The target is a DUF5678 domain-containing protein from Catenulispora, possibly just one domain of it, and the binder is a 94-residue minibinder.

Target: MITEPLPPLLAAVEHELTRQREEFATRYGMDLDLVAVVDEEAGTVVIAGECLKSWGPRTVLEARISRAGLRSETHAPDMLIVVYPASDQDPA

Starting binder: GKIVNLLIILLGKKSKKAPFKIDGLPEQDVKYKTLDEVQDKIKDEVRKVVKNPDLFIEVLLKIWDAMNFLSRLQDKFGDIKVSATVTFELPPNQ

Computed backbone of the complex, before any changes:
Amino acid sequence: MITEPLPPLLAAVEHELTRQREEFATRYGMDLDLVAVVDEEAGTVVIAGECLKSWGPRTVLEARISRAGLRSETHAPDMLIVVYPASDQDPA
Amino acid sequence: GKIVNLLIILLGKKSKKAPFKIDGLPEQDVKYKTLDEVQDKIKDEVRKVVKNPDLFIEVLLKIWDAMNFLSRLQDKFGDIKVSATVTFELPPNQ
């Protein structure tokens, strides 16, 4: 089985988490508890944090990931966000 | 471009419906299930109106701003219905 390299995916996710933390700290004075964890078996990055149970932090982060050209799925009830490697095709 | 006005309404905590709604989106029939389902439907409805990804993020932030402000009003003044307007302009080619 061939999997895509995880270090670039993790770096892309960490970049978006940094931007999200900065925005929410500046805009709301919030310190978001976001953590990115590599799932090597699945070839994905999983984002976790209690803040993701709130609509704002979760929905805005999902939108940032999508804007970055990455696909993600959010899994209830913990609201874990699973981020997949970018397609070999350019986003439309 | 077009000016969009969204009316954010925070219903009282004793409401049998979802605790909030947004008027001004294409779909107005919001079925009650869970708060998360209502909130996710609102994201989908905003996506139908706002195609520019930067503006989409900003509109979501403005909705969150309004929800937070209205929640603070309810905390201060009790279980009352409160509302706020979010206004933005769509790009000409959207």

The site is mostly helical. One target stretch supplies E23, F24, R27 and Y28, and another runs from W55 to R67, mixing nonpolar surface with charged side chains. Binder helix 2 spans both, while helix 1 lies by the target's W55, R58 and T59. All structures and outcomes here come from prediction, with no affinities measured. Each mutant alters the binder and is compared with the working design, the best so far.

The first mutant, D36A, I57Y and L61D, ranks far worse than the start and has no reliable pose. Binder D36 loses the charge that paired with target R58, and a bulky ring replaces I57 against target A63, R64 and R67. L61D puts a carboxylate where leucine touched target F24, Y28 and V60, plausibly a costly burial of charge.

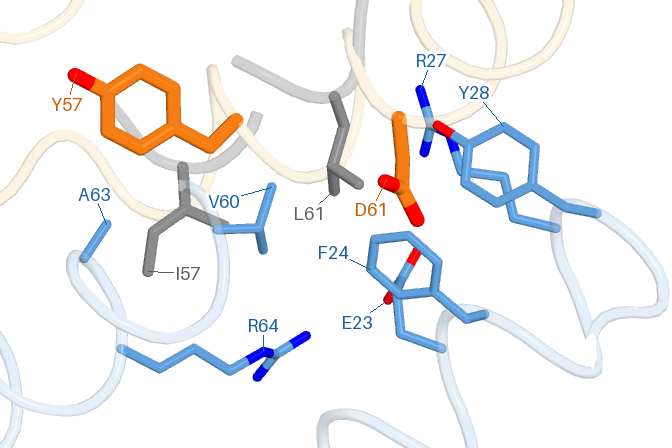
L61D and I57Y, laid onto the earlier pose near target F24, Y28 and A63, with old side chains gray, new ones orange and target residues blue. In every panel, a dashed line is a polar contact in that particular model; a bond that most other predictions lack is treated as absent in the text.

With L61F and I63F, the modelled interaction gets much weaker, and the binder's placement is uncertain. Both mutations enlarge helix 2 side chains, one facing target F24 and Y28, the other target W55. Crowding is possible, but either ring could be responsible.

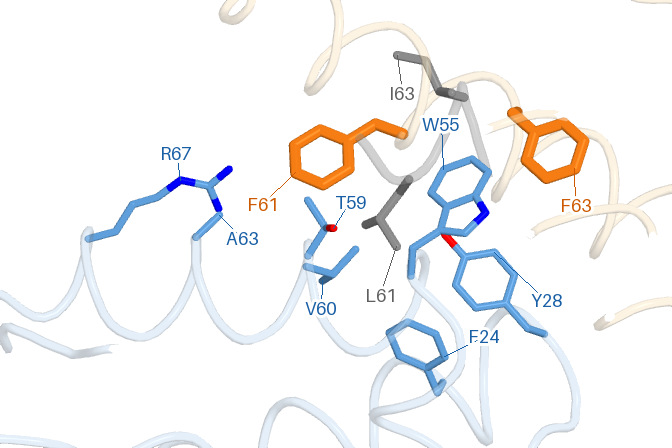
L61F and I63F with target F24, Y28, W55 and V60.

L60M, K62Y and W64F together rank far worse. Binder M60 keeps target W55 but loses T59, and Y62 gives up lysine's marginal contact with target R27. Binder F64 retains tryptophan's partners and adds target F24 and M30, so touching more residues does not ensure a better prediction.

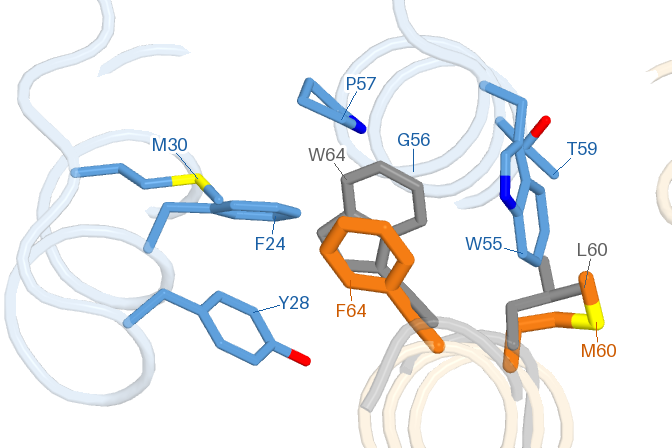
W64F and L60M with target F24, Y28, M30, W55 and T59.

The modelled interface deteriorates sharply with I57L and E58Y, leaving no dependable pose. Tyrosine cannot make binder E58's salt bridge to target R27. Leucine is as nonpolar as isoleucine, but its different branching may fit less well against target A63, R64 and R67.

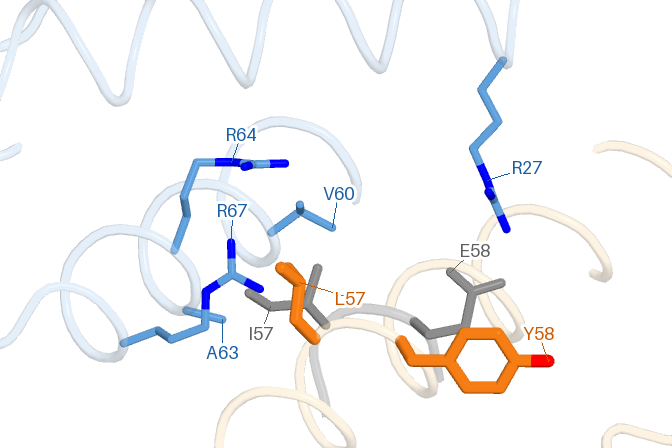
I57L and E58Y with target R27, A63, R64 and R67.

Next come K43A, P53L and Q74L, which rank far worse. Alanine at 43, in helix 1, drops the salt bridge to target E62 and only grazes T59. Binder L53 still rests on target R67, position 74 stays off the interface, and binder L60 gains target V60. The shortened lysine is the clearest contact loss, though replacing proline could also alter helix 2.

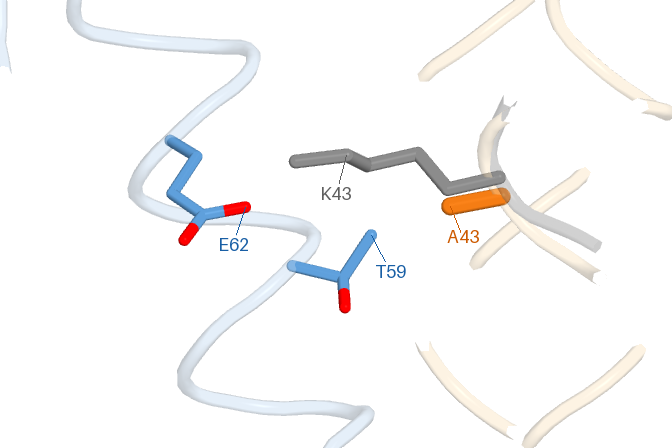
K43A with target T59 and E62.

E58Q with W64L greatly weakens the modelled interaction, and no trustworthy pose emerges. Glutamine keeps glutamate's size without its charge attraction to target R27. Leucine offers much less surface than the tryptophan that lay against target Y28, W55, G56 and P57.

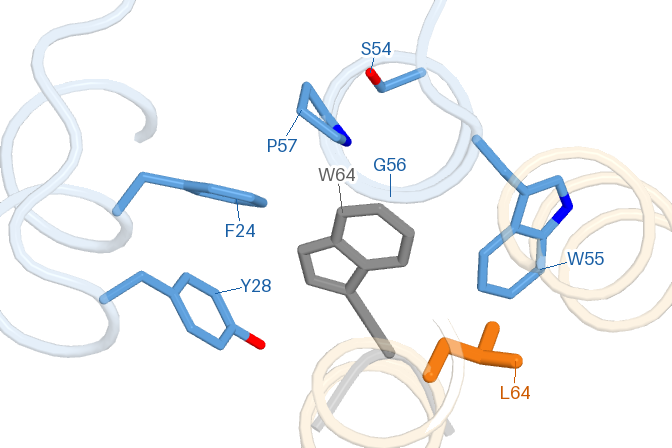
W64L, laid onto the earlier pose, with target Y28, W55, G56 and P57.

The pair E58K and L60H ranks far worse, also without a settled pose. A positive charge replaces the partner of target R27, and a polar ring replaces the leucine against target W55 and T59. Repulsion and poorer nonpolar packing are both reasonable suspects.

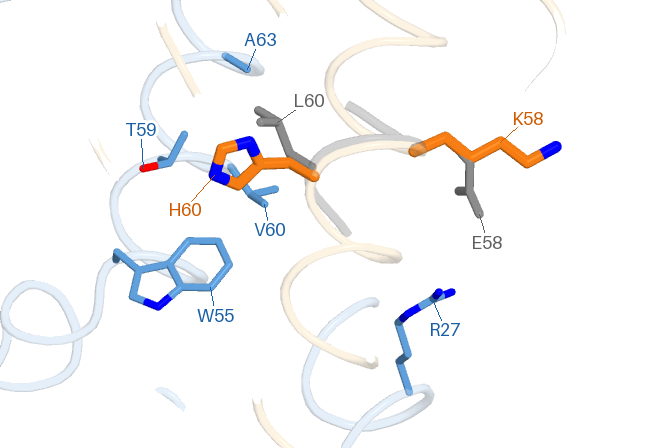
L60H and E58K with target R27, W55 and T59.

With L11M, F56Y and L61F, the modelled interface improves, and this becomes the working design. Binder M11 is in a loop with no stable target contact, and Y56 rests on target A63 as phenylalanine did. F61 keeps leucine's packing against target E23, F24, R27, Y28 and V60, though the backbone hydrogen bond to Y28 goes. Binder L60 gains target V60, while binder D65 loses its salt bridge to R27.

The ring at 61 may fill this partly aromatic patch better, but no mutation is tested alone. Since L61F is tolerated here, the second mutant's result probably reflects I63F or that particular pairing.

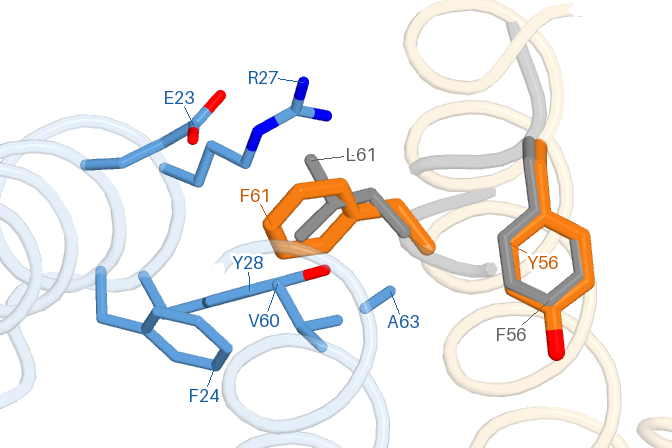
L61F and F56Y with target F24, Y28, V60 and A63.

P53R, D54N and F61M rank far worse than the new working design. Binder R53 still touches target R67, now placing like charges together, and N54 trades a salt bridge to R67 for a hydrogen bond. M61 regains the backbone hydrogen bond to target Y28 but no longer packs against it. Binder L60 also loses target V60, and binder K62 sits near the positive target R27, suggesting a looser, less well matched fit.

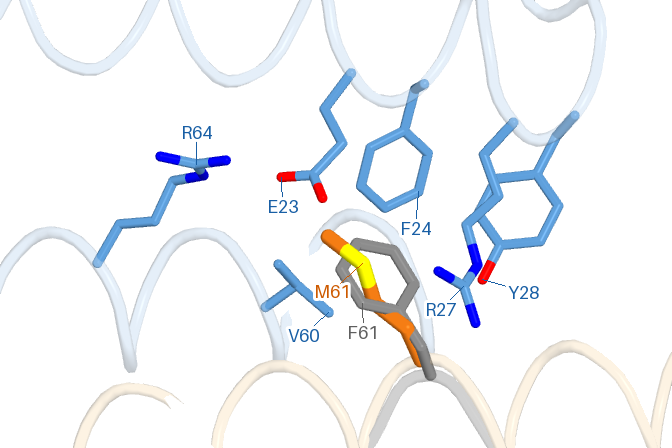
F61M with target F24, R27, Y28 and V60.

For Q39M, I57G and F61I, the modelled interaction is much weaker and the pose unresolved. Methionine replaces the glutamine on target W55, and isoleucine covers less area than the ring at 61. Glycine removes the side chain that met target A63, R64 and R67, and may also destabilize helix 2.

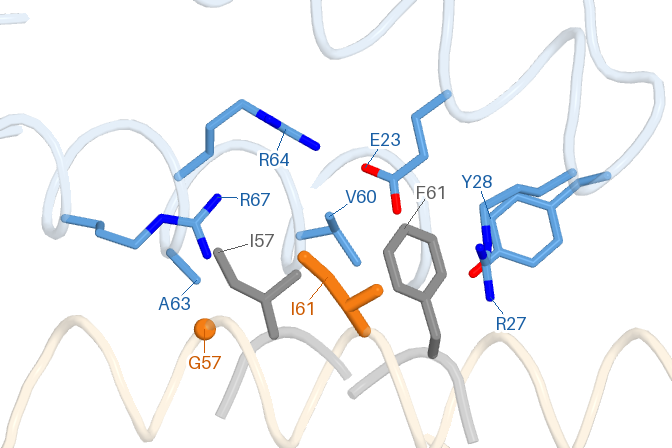
F61I and I57G with target Y28, V60, A63 and R67.

K43Y with Y56F leaves the ranking essentially unchanged, so the working design stays. Binder Y43 keeps target T59 and packs against E62 in place of the salt bridge. F56 still touches target A63, and binder Q39 recovers a backbone hydrogen bond to target W55. Unless the effects cancel, neither the charge at 43 nor the hydroxyl at 56 seems essential.

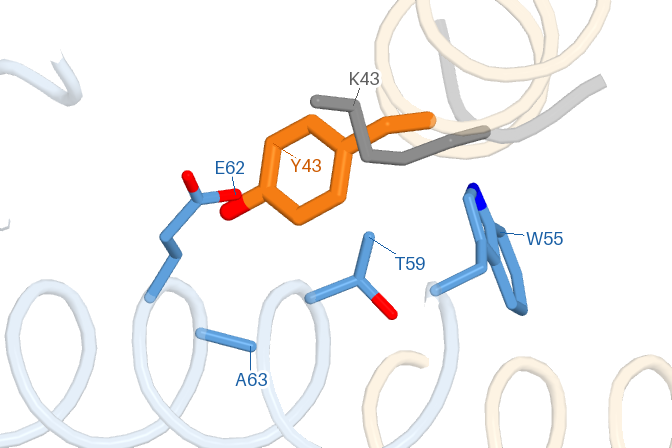
K43Y with target W55, T59 and E62.

K43E, E58H and I63N rank far worse and give no credible pose. Glutamate at 43 would face the equally negative target E62, and asparagine puts a polar group where isoleucine touched target W55. Histidine at 58 would ease the proximity of like charges at target E23, but gives up the salt bridge to R27.

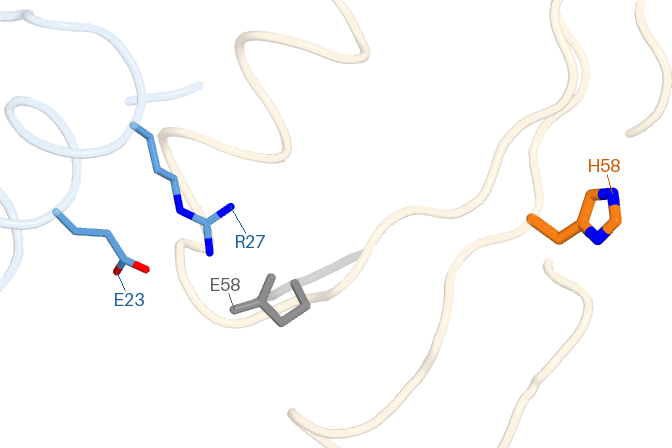
E58H, laid onto the earlier pose, with target E23 and R27.

Combining L60Y with W64L makes the modelled interface deteriorate greatly. Binder Y60 holds target W55 and T59 but loses V60. Binder L64 keeps target F24, Y28 and G56 while losing M30, W55 and P57, apparently too small to span the surface that tryptophan covers. Binder Q39's backbone hydrogen bond to W55 returns without rescuing the result.

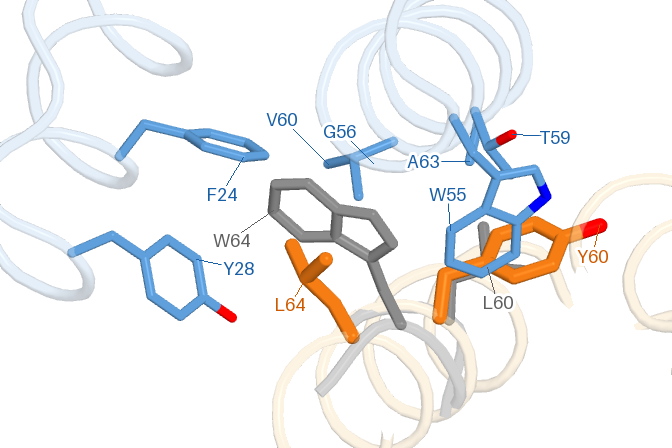
W64L and L60Y with target F24, Y28, W55 and V60.

The mutant with Y56K, E58D and L60M ranks worse. Binder K56 hardly reaches target A63, and M60 loses target V60. D58 keeps the negative charge but has no stable target contact, suggesting that R27 needs glutamate's extra length. Binder R47 gains a salt bridge to target E62, and binder Q39 a backbone hydrogen bond to W55, which may soften the loss.

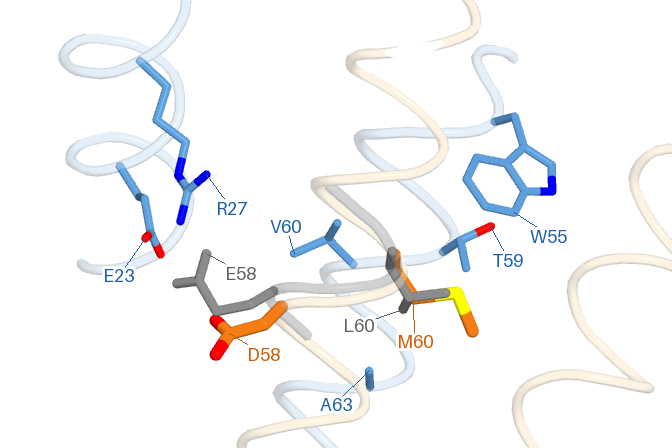
L60M and E58D with target E23, R27, W55 and V60.

D40Q and D54N make the modelled interaction much stronger, and both are carried into the working design. Binder D40, which began paired with target R58, has by now a hydrogen bond to target W55, and Q40 keeps it. N54 replaces the salt bridge to target R67 with a hydrogen bond, and binder K43 loses target T59.

These contacts do not explain so large a gain. Neutral amides may cost less to shield from water than carboxylates. D54N also appeared in a much poorer mutant, with P53R and F61M, so its own contribution remains open.

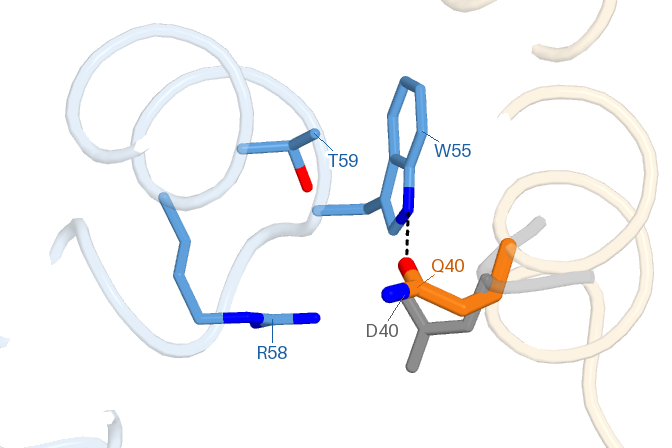
D40Q with target W55, R58 and T59.

L60T with F61Y ranks far worse. Binder T60 still touches target W55, T59 and V60, but is smaller and more polar than leucine. Y61 swaps packing on target E23 for a hydrogen bond and keeps its other partners, while binder K43 regains target T59. With contacts so similar, the cost may lie in adding hydroxyls to a nonpolar core.

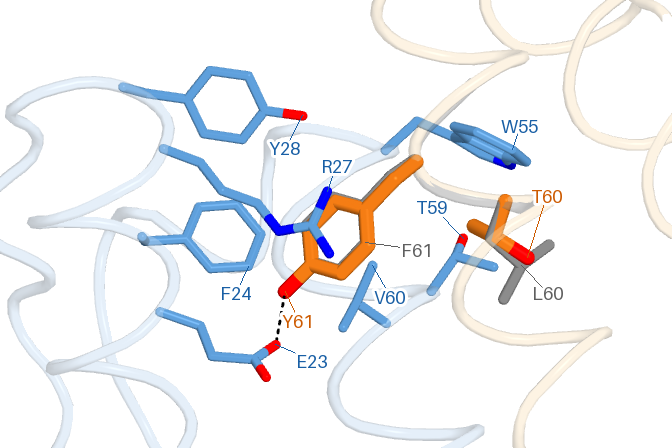
F61Y and L60T with target E23, F24, Y28, W55 and V60.

The best design overall carries L11M, D40Q, D54N, F56Y and L61F. It ranks far better than the start and has a confidently predicted interface.

Final binder: GKIVNLLIILMGKKSKKAPFKIDGLPEQDVKYKTLDEVQQKIKDEVRKVVKNPNLYIEVLFKIWDAMNFLSRLQDKFGDIKVSATVTFELPPNQ

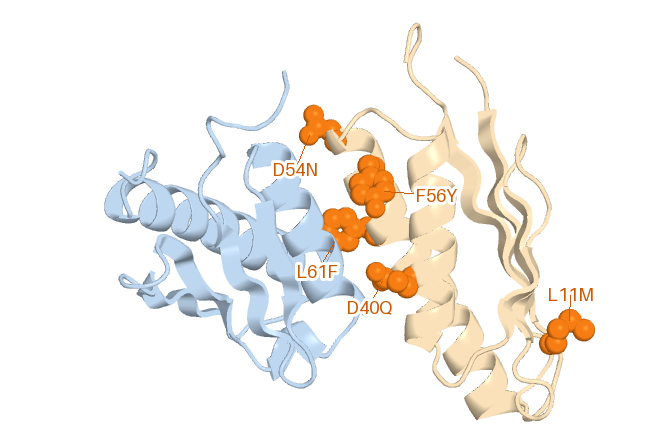
The final complex, with the target pale blue, the binder pale orange and side chains that differ from the start as orange spheres.

Against this target, the predictions favor a nonpolar face on binder helix 2. That means isoleucine at 57 against target A63, R64 and R67, leucine at 60 against W55, T59 and V60, and phenylalanine at 61 against F24, Y28 and V60. Isoleucine at 63 meets target W55, and tryptophan at 64 spans from Y28 to W55 and P57. Either phenylalanine or tyrosine at 56 suits target A63.

Around this core, they favor binder E58 and D36 paired with target R27 and R58. Neutral hydrogen bonders, Q40 and N54, serve at target W55 and R67, and binder D65 bonds to target Y28. Position 43 appears to accept a long or aromatic side chain.

The predictions disfavor polar groups at binder 60, 61 and 63, smaller side chains at 57 and 64, and shortening, neutralizing or reversing the charge of E58. Because every mutant combines mutations, these preferences are inferred from groups of changes.